Q: What chemical problem does this site pose for a small helical binder? The target is MraZ, a transcriptional regulator from Alphaproteobacteria, and the binder is an 89-residue minibinder.
Target sequence: MAEGTKARAFISTTTVKVDAKGRLSVPAPLRTQLVAMGGEEELVAYPNFKLPCIECCHRDRLDQMCEATDELDVFSEQVDDIQGLIFGLSQALAWDTTGRITLPDLFIEHARIAGAAVITGMGRTFRIWNPEEYKADLAARMQRAKAEGLSLVLSRSGVGK
Starting binder sequence: GMSFEEREALLEDLLRRAQRRRERARQQLEDVERRHERARRENRHNERAFEATVRFLRRLISWAKRMLAKIERVIAELKRQLAELRRHH

Predicted structure:
């Protein structure tokens, strides 16, 4: 599993139902990717630091965050805040045999989850959103892209570098 | 540049700030260690969710220990610099 297998990006967007107990199905492609990355049928999640959504990742992501903060100034308030939030709010969530996780009440409150959720890939992570909040976030991103002339510069630095 | 008194005060301030961060990191480690031990004891006939929690807390303990070690190295260096400054005055 670990030898020769490279992690794929978390992609796609799916809407799922959320029951009264806060249970939802994690889409099979995301579950398959998580297992391929490390074998266990689980994910790590925490409230996104800026957005009303839940950030979800493989457990190895914590090691990567730790390494990134090791390179920063010990006096950085941003690093201190990130660590405090991760230590205080992060949880491991294992899915059951039907692929469902149970969202903690804190996560439901933070993201305002009720009845349905949008689960969307972000590359190295995926996010769980209230559908209306997701729609608002997507609209805001599209508006900024229009206003700022968003473009991609591809391999070999593209045309303009 | 800075006078001896200004340099000494700066180093003393940085040392005090680093010691406060050390105290916060110690408290975080102690808290995660208590949560880890409680999870292990309460989940002896464990479901998957509790096993996932124990693994997760073990990783947080590792992170907390690395941060504490980094802060200790910063404190040691500040103490060395302060001693050096005082020897040359």

A: The site mixes greasy and charged surface. The target's Phe75, Phe87, Leu62 and Val44 want apolar partners, yet acids (Glu40, Glu41, Glu42, Asp63, Asp80) and an arginine, Arg59, lie among them. Strand and loop backbone also offers hydrogen bonds. The binder meets all this with two helices, called helix 1 and helix 2 here. Every structure and every outcome we discuss comes from computation; nothing has been measured at the bench.

Q: Take L14D/L60A. Leu14, on helix 1, packs against the target's Phe75, and Leu60, on helix 2, against its Phe87. Is this mutant predicted to bind worse than the baseline, which for now is the starting design?

A: Yes, far worse than the baseline, by prediction. The model finds no binding pose it can trust, so there are no new contacts to read. A likely factor is Asp14, which would set a negative charge against the apolar ring of Phe75. The baseline stays as it was.

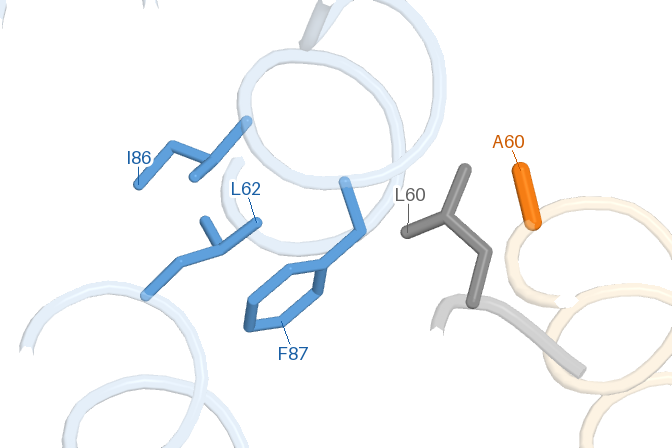
L60A with the old side chain in gray, the new one in orange, and the target's Leu62, Ile86 and Phe87 in blue. Here and below, any dashes link polar atoms that lie close in one sampled model; the description keeps to bonds found in a majority of the models.

Q: Predict the outcome of R21E/L78K on complex formation. On helix 1, Arg21 forms a salt bridge with the target's Asp80 and hydrogen-bonds to the backbone of Val74. Leu78, on helix 2, only grazes Phe75.

A: Complex formation is predicted to be strongly disfavoured, again without a dependable pose. The probable reason is charge: Glu21 would bring a negative group towards Asp80, where a positive one had been. The baseline is unchanged.

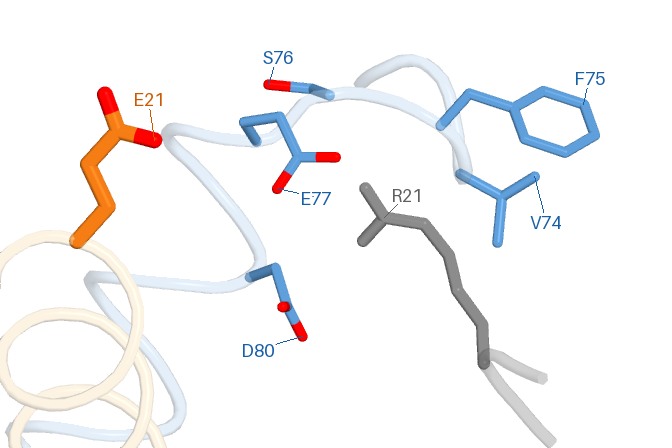
R21E laid onto the earlier design's pose, with the target's Val74, Phe75, Ser76, Glu77 and Asp80.

Q: Is R59F/R87A a predicted upgrade? The binder's Arg59, on helix 2, has salt bridges with the target's Asp60 and Asp63 but also sits close to a like charge, the target's own Arg59. The binder's Arg87 has no steady contact.

A: Yes, a predicted upgrade, and the mutant becomes the baseline. Phe59 gives up the salt bridges and packs on the target's Arg59, Leu62 and Asp63. Relief from the like charge, plus an apolar partner for Leu62, may explain the gain. Ala87 touches nothing steadily either, though the two substitutions were not separated.

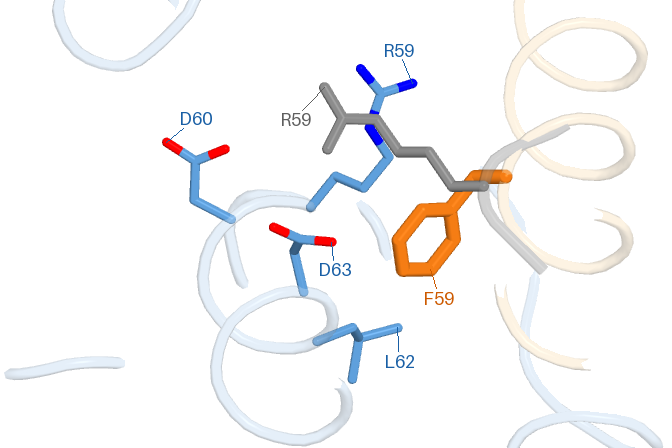
R59F beside the target's Arg59, Asp60, Leu62 and Asp63.

Q: If we swap in F56L/K70N, is the binder expected to hold on any differently? Phe56, mid-helix 2, packs on the target's Val44, Leu62, Ser90, Gln91 and Ala92. Lys70 hydrogen-bonds to Thr69, including its backbone, and lies against Asp70, Glu71 and Val74.

A: Yes, it is predicted to lose hold badly, with no pose reliable enough to interpret. Leucine is smaller than phenylalanine, and asparagine lacks lysine's positive charge beside those acids; either could contribute. The baseline stands.

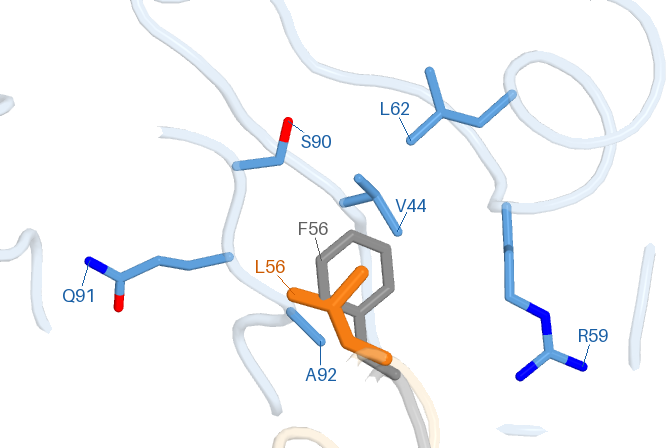
F56L laid onto the earlier design's pose, with the target's Val44, Arg59, Leu62, Ser90, Gln91 and Ala92.

Q: Is the R48K/M67V mutant predicted to bind worse? On helix 2, Arg48 pairs with the target's Glu41 and hydrogen-bonds to the backbone of Trp95, while Met67 just brushes Gln83.

A: No, better, according to the prediction, and both substitutions are carried forward. Lys48 keeps the salt bridge and the backbone hydrogen bond and also packs on Ala94. Val67 now packs on Gln83 and Phe87. Keeping the positive charge opposite Glu41 probably matters, but the pair can't be untangled.

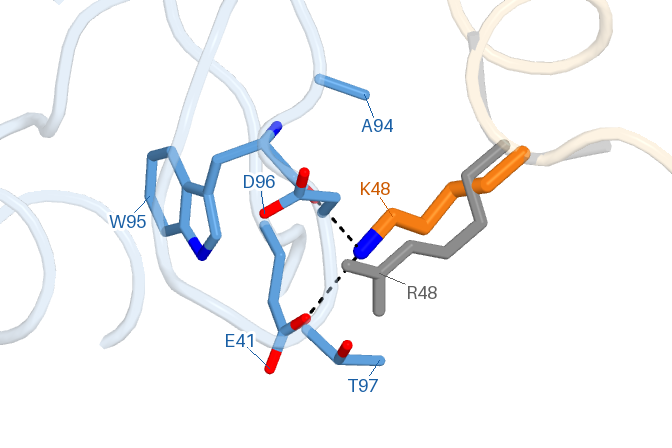
R48K beside the target's Glu41, Ala94, Trp95, Asp96 and Thr97.

Q: Is Q28S/T53A/F59H/R73K predicted to bind worse than the new baseline? Gln28, on helix 1, packs on Phe87. On helix 2, Thr53 has slight contact with Ala92, Phe59 packs on Leu62 and Asp63, and Arg73 touches nothing steadily.

A: Yes, worse than the baseline, the model predicts. Ser28 still reaches Phe87, but His59 trades Leu62 for the target's Arg59 and a hydrogen bond to Asp63. Neither Ala53 nor Lys73 has a steady contact. Swapping an apolar ring for a more polar one beside Leu62 may be part of the cost. The baseline remains.

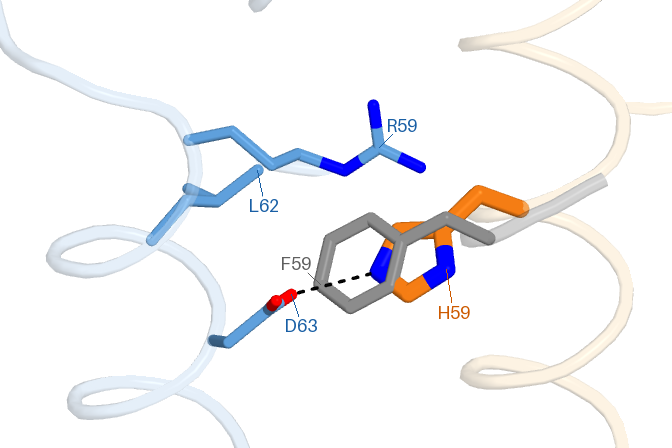
F59H beside the target's Arg59, Leu62 and Asp63.

Q: Predict the outcome of R35M/K48Y. Arg35, on helix 1, hydrogen-bonds to the backbone of Phe87 and Ser90. Lys48 has its salt bridge with Glu41, its hydrogen bond to the Trp95 backbone and its packing on Ala94.

A: Complex formation is predicted to be strongly disfavoured. Met35 has no steady contact, and Tyr48 merely skims Ala94 and Trp95. Both substitutions remove a positive charge and its polar contacts, which plausibly accounts for the drop. The baseline is kept.

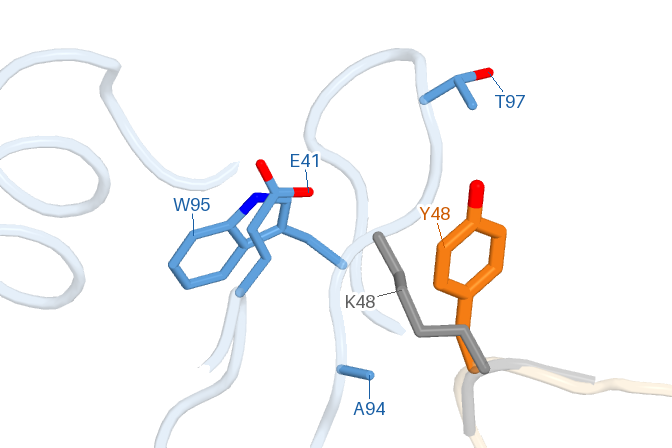
K48Y beside the target's Glu41, Ala94, Trp95 and Thr97.

Q: Is A49P/L60Y a predicted upgrade? Ala49, on helix 2, has only marginal contact with Ala94, and Leu60 packs on Phe87.

A: No, a large downgrade in the prediction. Tyr60 actually gains contacts: it packs on Phe87 and Ser90 and hydrogen-bonds to Ser90 and to the backbone of Ile86. Pro49 touches no more than alanine did. The likelier culprit is proline, which fits poorly inside a helix. The baseline does not change.

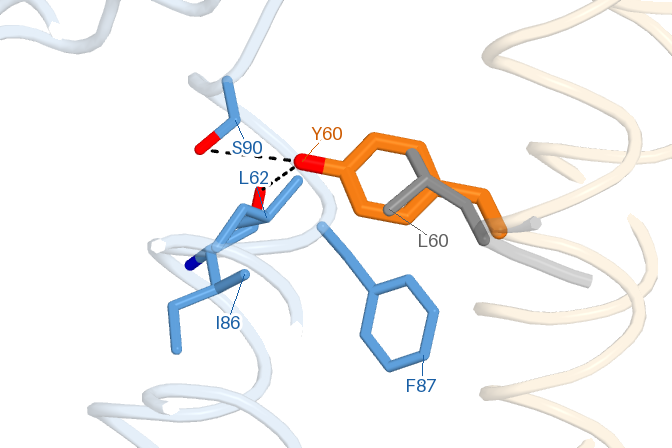
L60Y beside the target's Leu62, Ile86, Phe87 and Ser90.

Q: If we swap in R35W/F56A/F59N/V74M, is the binder expected to hold on any differently? Arg35 hydrogen-bonds to the Phe87 and Ser90 backbone, Phe56 fills its patch around Val44, Leu62 and Ala92, and Phe59 packs on Leu62 and Asp63. Val74, late in helix 2, packs on the target's Val74 and Phe75.

A: Yes, it is expected to lose hold by a wide margin, and no trustworthy pose emerges. Two aromatic rings disappear from the apolar area at once, a plausible reason, though four changes together can't be ranked. The baseline stays.

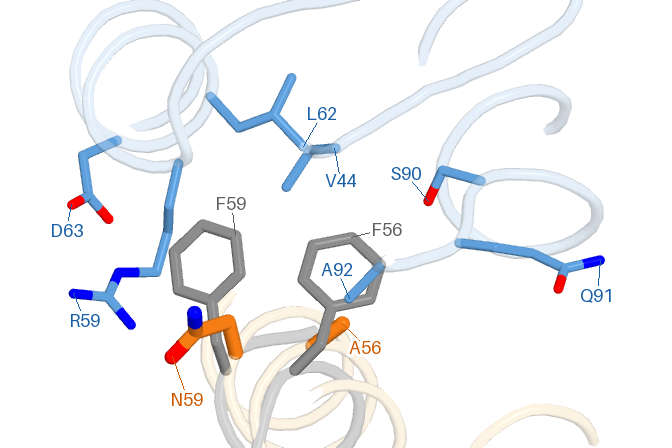
F56A and F59N laid onto the earlier design's pose, with the target's Val44, Arg59, Leu62, Asp63, Ser90, Gln91 and Ala92.

Q: Is R17Q/L60Q predicted to bind worse? Arg17, on helix 1, packs on Phe75, and Leu60 on Phe87.

A: Yes, worse, as modelled. Gln17 still packs on Phe75, and Gln60 stays on Phe87 while adding a hydrogen bond to its backbone. However, Arg35 loses its hydrogen bonds to the backbone of Phe87 and Ser90, which may outweigh that gain. The baseline holds.

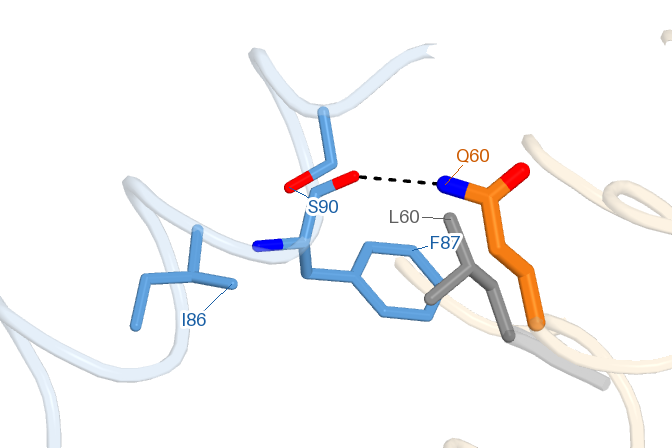
L60Q beside the target's Ile86, Phe87 and Ser90.

Q: Is A49L/L60M predicted to bind worse than the baseline? Ala49 hardly meets Ala94, and Leu60 packs on Phe87.

A: Yes, worse, by prediction. Yet Leu49 now packs on Ala94, and Met60 covers both Ile86 and Phe87. Lys70 loses its packing on Asp70 and Val74, but the contacts don't really explain the result. The baseline is retained.

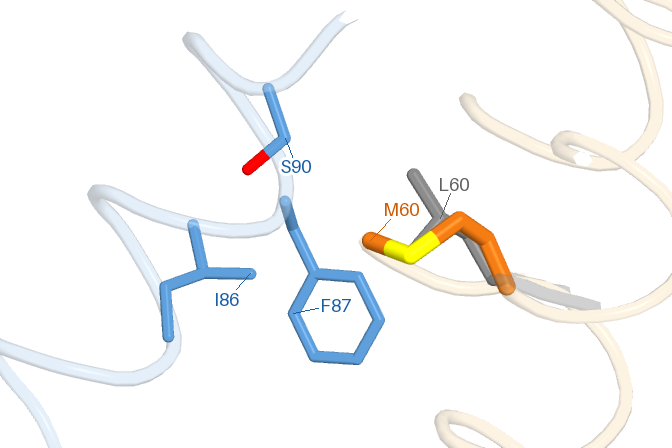
L60M beside the target's Ile86, Phe87 and Ser90.

Q: Predict the outcome of R35W/K70R. Arg35 has its backbone hydrogen bonds to Phe87 and Ser90. Lys70 hydrogen-bonds to the Thr69 backbone and packs on Asp70 and Val74.

A: Complex formation is predicted to be disfavoured. Arg70 keeps lysine's contacts and adds hydrogen bonds to the backbone of Asp70 and Leu72. Trp35 has only faint contact with Phe87, so the loss of arginine's hydrogen bonds is the more likely problem. The baseline is untouched.

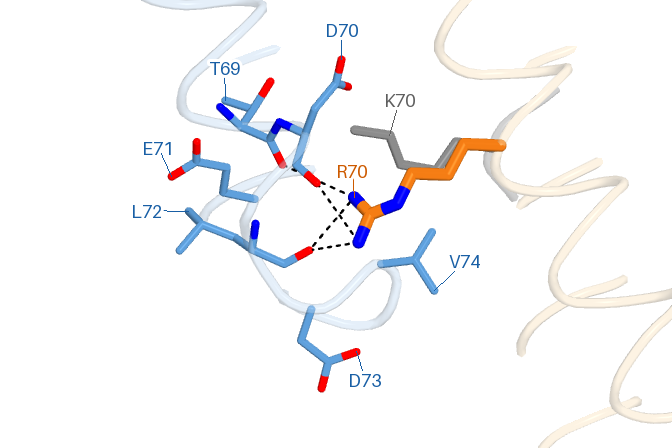
K70R beside the target's Thr69, Asp70, Glu71, Leu72, Asp73 and Val74.

Q: Is A25R/Q28D/A49Q/W63L a predicted upgrade? Ala25, on helix 1, has no steady contact; Gln28 packs on Phe87; Ala49 barely meets Ala94. Trp63, on helix 2, packs on Leu62, Met65, Cys66, Ile86 and Phe87.

A: Yes, a predicted upgrade, and all four substitutions enter the baseline. Arg25 forms a salt bridge with Asp80, hydrogen-bonds to Gln83 and packs on Phe87. Gln49 hydrogen-bonds to the backbone of Ala92 and Ala94. Asp28 still packs on Phe87, while Leu63 keeps only Cys66 and Phe87. The new polar contacts may outweigh what the tryptophan gave up, but no single change can claim the gain.

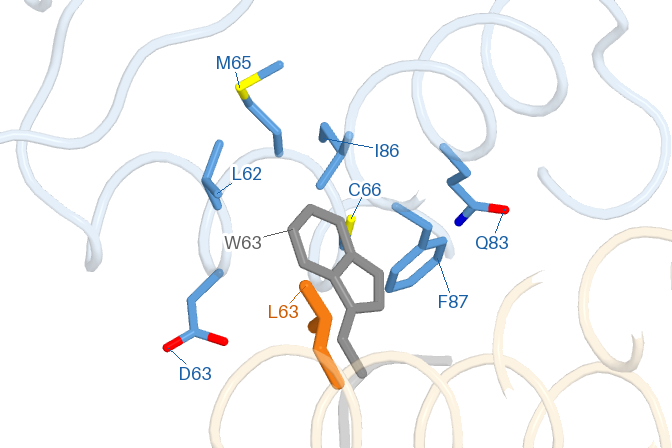
W63L beside the target's Leu62, Asp63, Met65, Cys66, Gln83, Ile86 and Phe87.

Q: If we swap in A18S/D28N/Q49L/L60A, is the binder expected to hold on any differently? Ala18, on helix 1, packs on Phe75; Asp28 and Leu60 pack on Phe87; Gln49 has its two backbone hydrogen bonds.

A: Yes, it loses hold severely in the prediction, with no pose to rely on. Leucine's side chain cannot hydrogen-bond to the strand as Gln49 does, which may contribute. The baseline stays put.

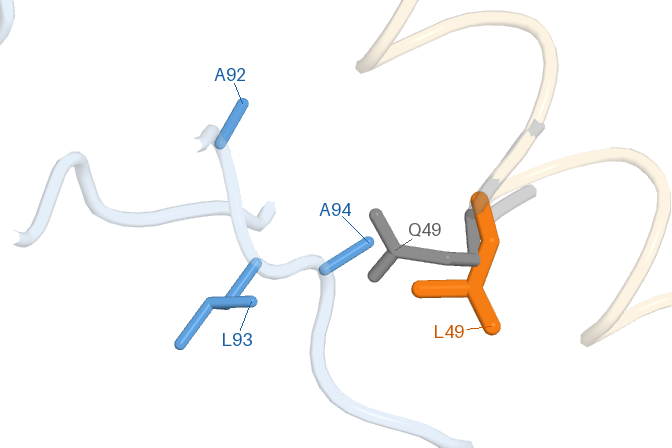
Q49L beside the target's Ala92, Leu93 and Ala94.

Q: Is F56L/K70N predicted to bind worse on this newer baseline? Phe56 now packs on the target's Arg59 as well as Val44, Leu62, Ser90, Gln91 and Ala92, and Lys70 hydrogen-bonds to the backbone of Glu67 and Thr69.

A: Yes, far worse, the model expects. This time there is a pose to read. Leu56 keeps most of the patch but loses Leu62, and Asn70 has no steady contact. Leu14, Arg17 and Ala18 all come away from Phe75 too. The smaller side chains may anchor helix 2 less well. The baseline is unaltered.

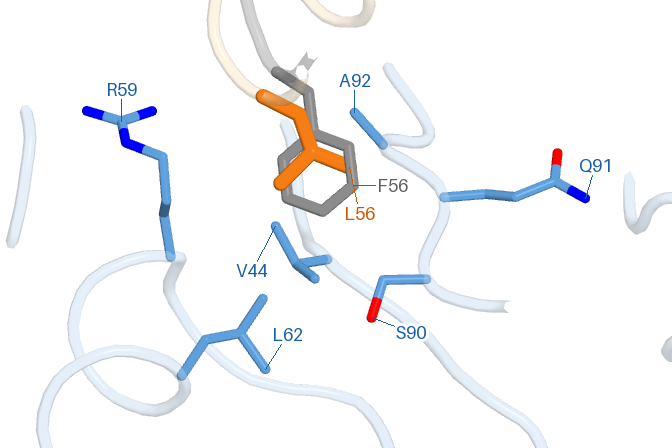
F56L beside the target's Val44, Arg59, Leu62, Ser90, Gln91 and Ala92.

Q: Is V32Y/F56W predicted to bind worse than the baseline? Val32, on helix 1, scarcely meets Phe87, and Phe56 fills its usual patch.

A: Yes, far worse, by prediction, despite richer local contacts. Tyr32 packs on Phe87 and hydrogen-bonds to the backbone of Phe87 and Gly88. Trp56 keeps the whole patch and adds hydrogen bonds to Ser90. Elsewhere, Arg25 lets go of Gln83 and Asp28 of Phe87. The added bulk may crowd the interface, though the contacts alone don't settle it. The baseline remains in place.

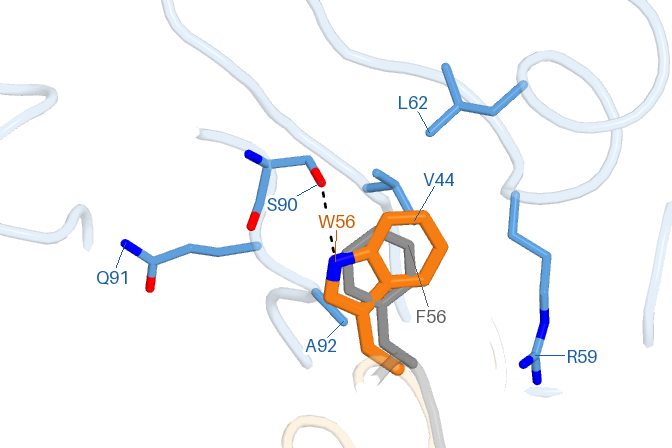
F56W beside the target's Val44, Arg59, Leu62, Ser90, Gln91 and Ala92.

Q: Predict the outcome of Q49L/L60V. Gln49 hydrogen-bonds to the backbone of Ala92 and Ala94, and Leu60 packs on Phe87.

A: Complex formation is predicted to be disfavoured. Leu49 has no steady contact, whereas Val60 still packs on Phe87. Arg25 also loses its hydrogen bond to Gln83. Losing glutamine's hydrogen bonds is the simplest explanation. The baseline carries on.

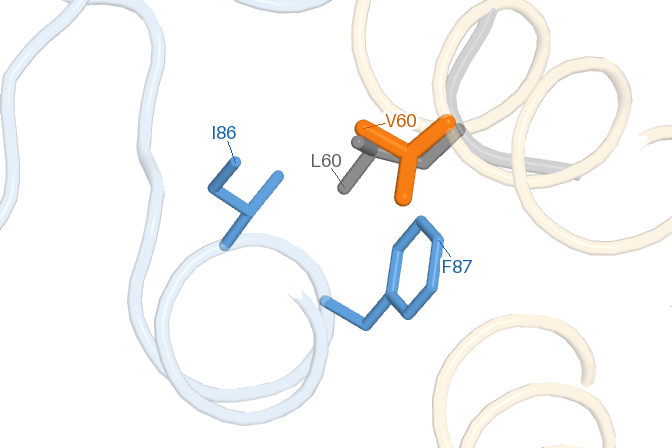
L60V beside the target's Ile86 and Phe87.

Q: Is R17M/A18D/A52L/R55K a predicted upgrade? Arg17 and Ala18 pack on Phe75. On helix 2, Ala52 lightly touches Glu42, Ala92 and Ala94, and Arg55 has salt bridges with Glu40 and Glu42.

A: No, a steep downgrade, as predicted. Leu52 packs on Glu40, Glu42, Ala92 and Ala94, but Lys55 keeps only the Glu40 salt bridge. Met17 and Asp18 have no steady contact, Leu14 leaves Phe75, and Arg21 loses its backbone hydrogen bonds to Val74 and Ser76. A charged Asp18 facing Phe75 is a likely contributor. The baseline survives.

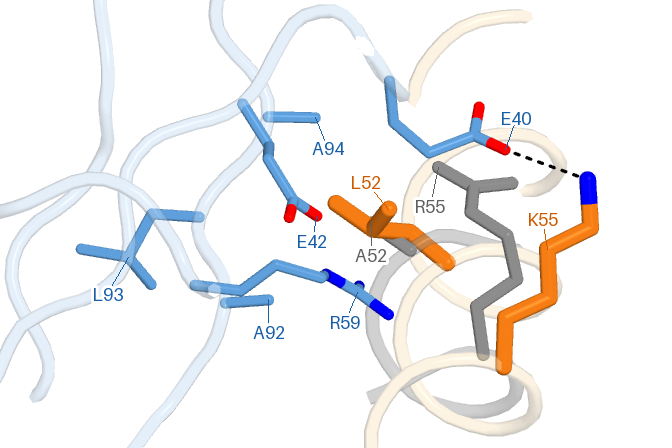
A52L and R55K beside the target's Glu40, Glu42, Arg59, Ala92, Leu93 and Ala94.

Q: So which design is predicted to be best overall?

A: The baseline set by A25R/Q28D/A49Q/W63L, which also carries R59F/R87A and R48K/M67V. It is predicted to bind far better than the starting design.
Final binder sequence: GMSFEEREALLEDLLRRAQRRRERRRQDLEDVERRHERARRENRHNEKQFEATVRFLRFLISLAKRVLAKIERVIAELKRQLAELRAHH

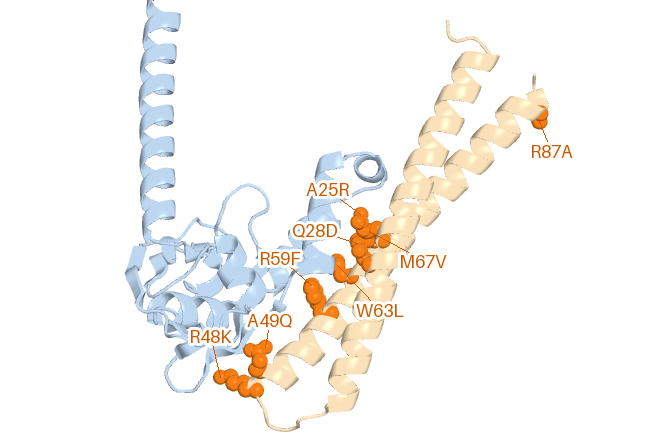
The whole final complex, with the target in pale blue, the binder in pale orange, and the side chains that differ from the start as orange spheres.

Q: What, then, does this target want from a binder?

A: The predictions favor apolar side chains over the greasy patches. Phe56 is the clearest case: leucine, alanine and tryptophan all came out far worse, always alongside other changes. Leu60 against Phe87 looks similar, since alanine, valine, methionine, glutamine and tyrosine all sat in losing mutants, some with good contacts of their own. Phe59 seems to suit the spot beside Leu62 better than arginine did, and the mutants with histidine or asparagine there fell behind. Around Phe75, Leu14 and Ala18 look worth keeping, and aspartate at either position is best avoided.

Positive charge belongs opposite the acids: Arg21 and Arg25 near Asp80, Lys48 by Glu41, Arg55 by Glu40 and Glu42. Arg35 and Gln49 seem to earn their places through hydrogen bonds to the target's backbone, and their apolar replacements all appeared in losing mutants. Lys70 also looks worth keeping, though even arginine there came in a losing pair. Avoid proline within helix 2, and don't assume that more contacts or more bulk means a better design. Most substitutions were tried in company, so these are leanings rather than proofs, and whether any of these designs truly binds is unknown.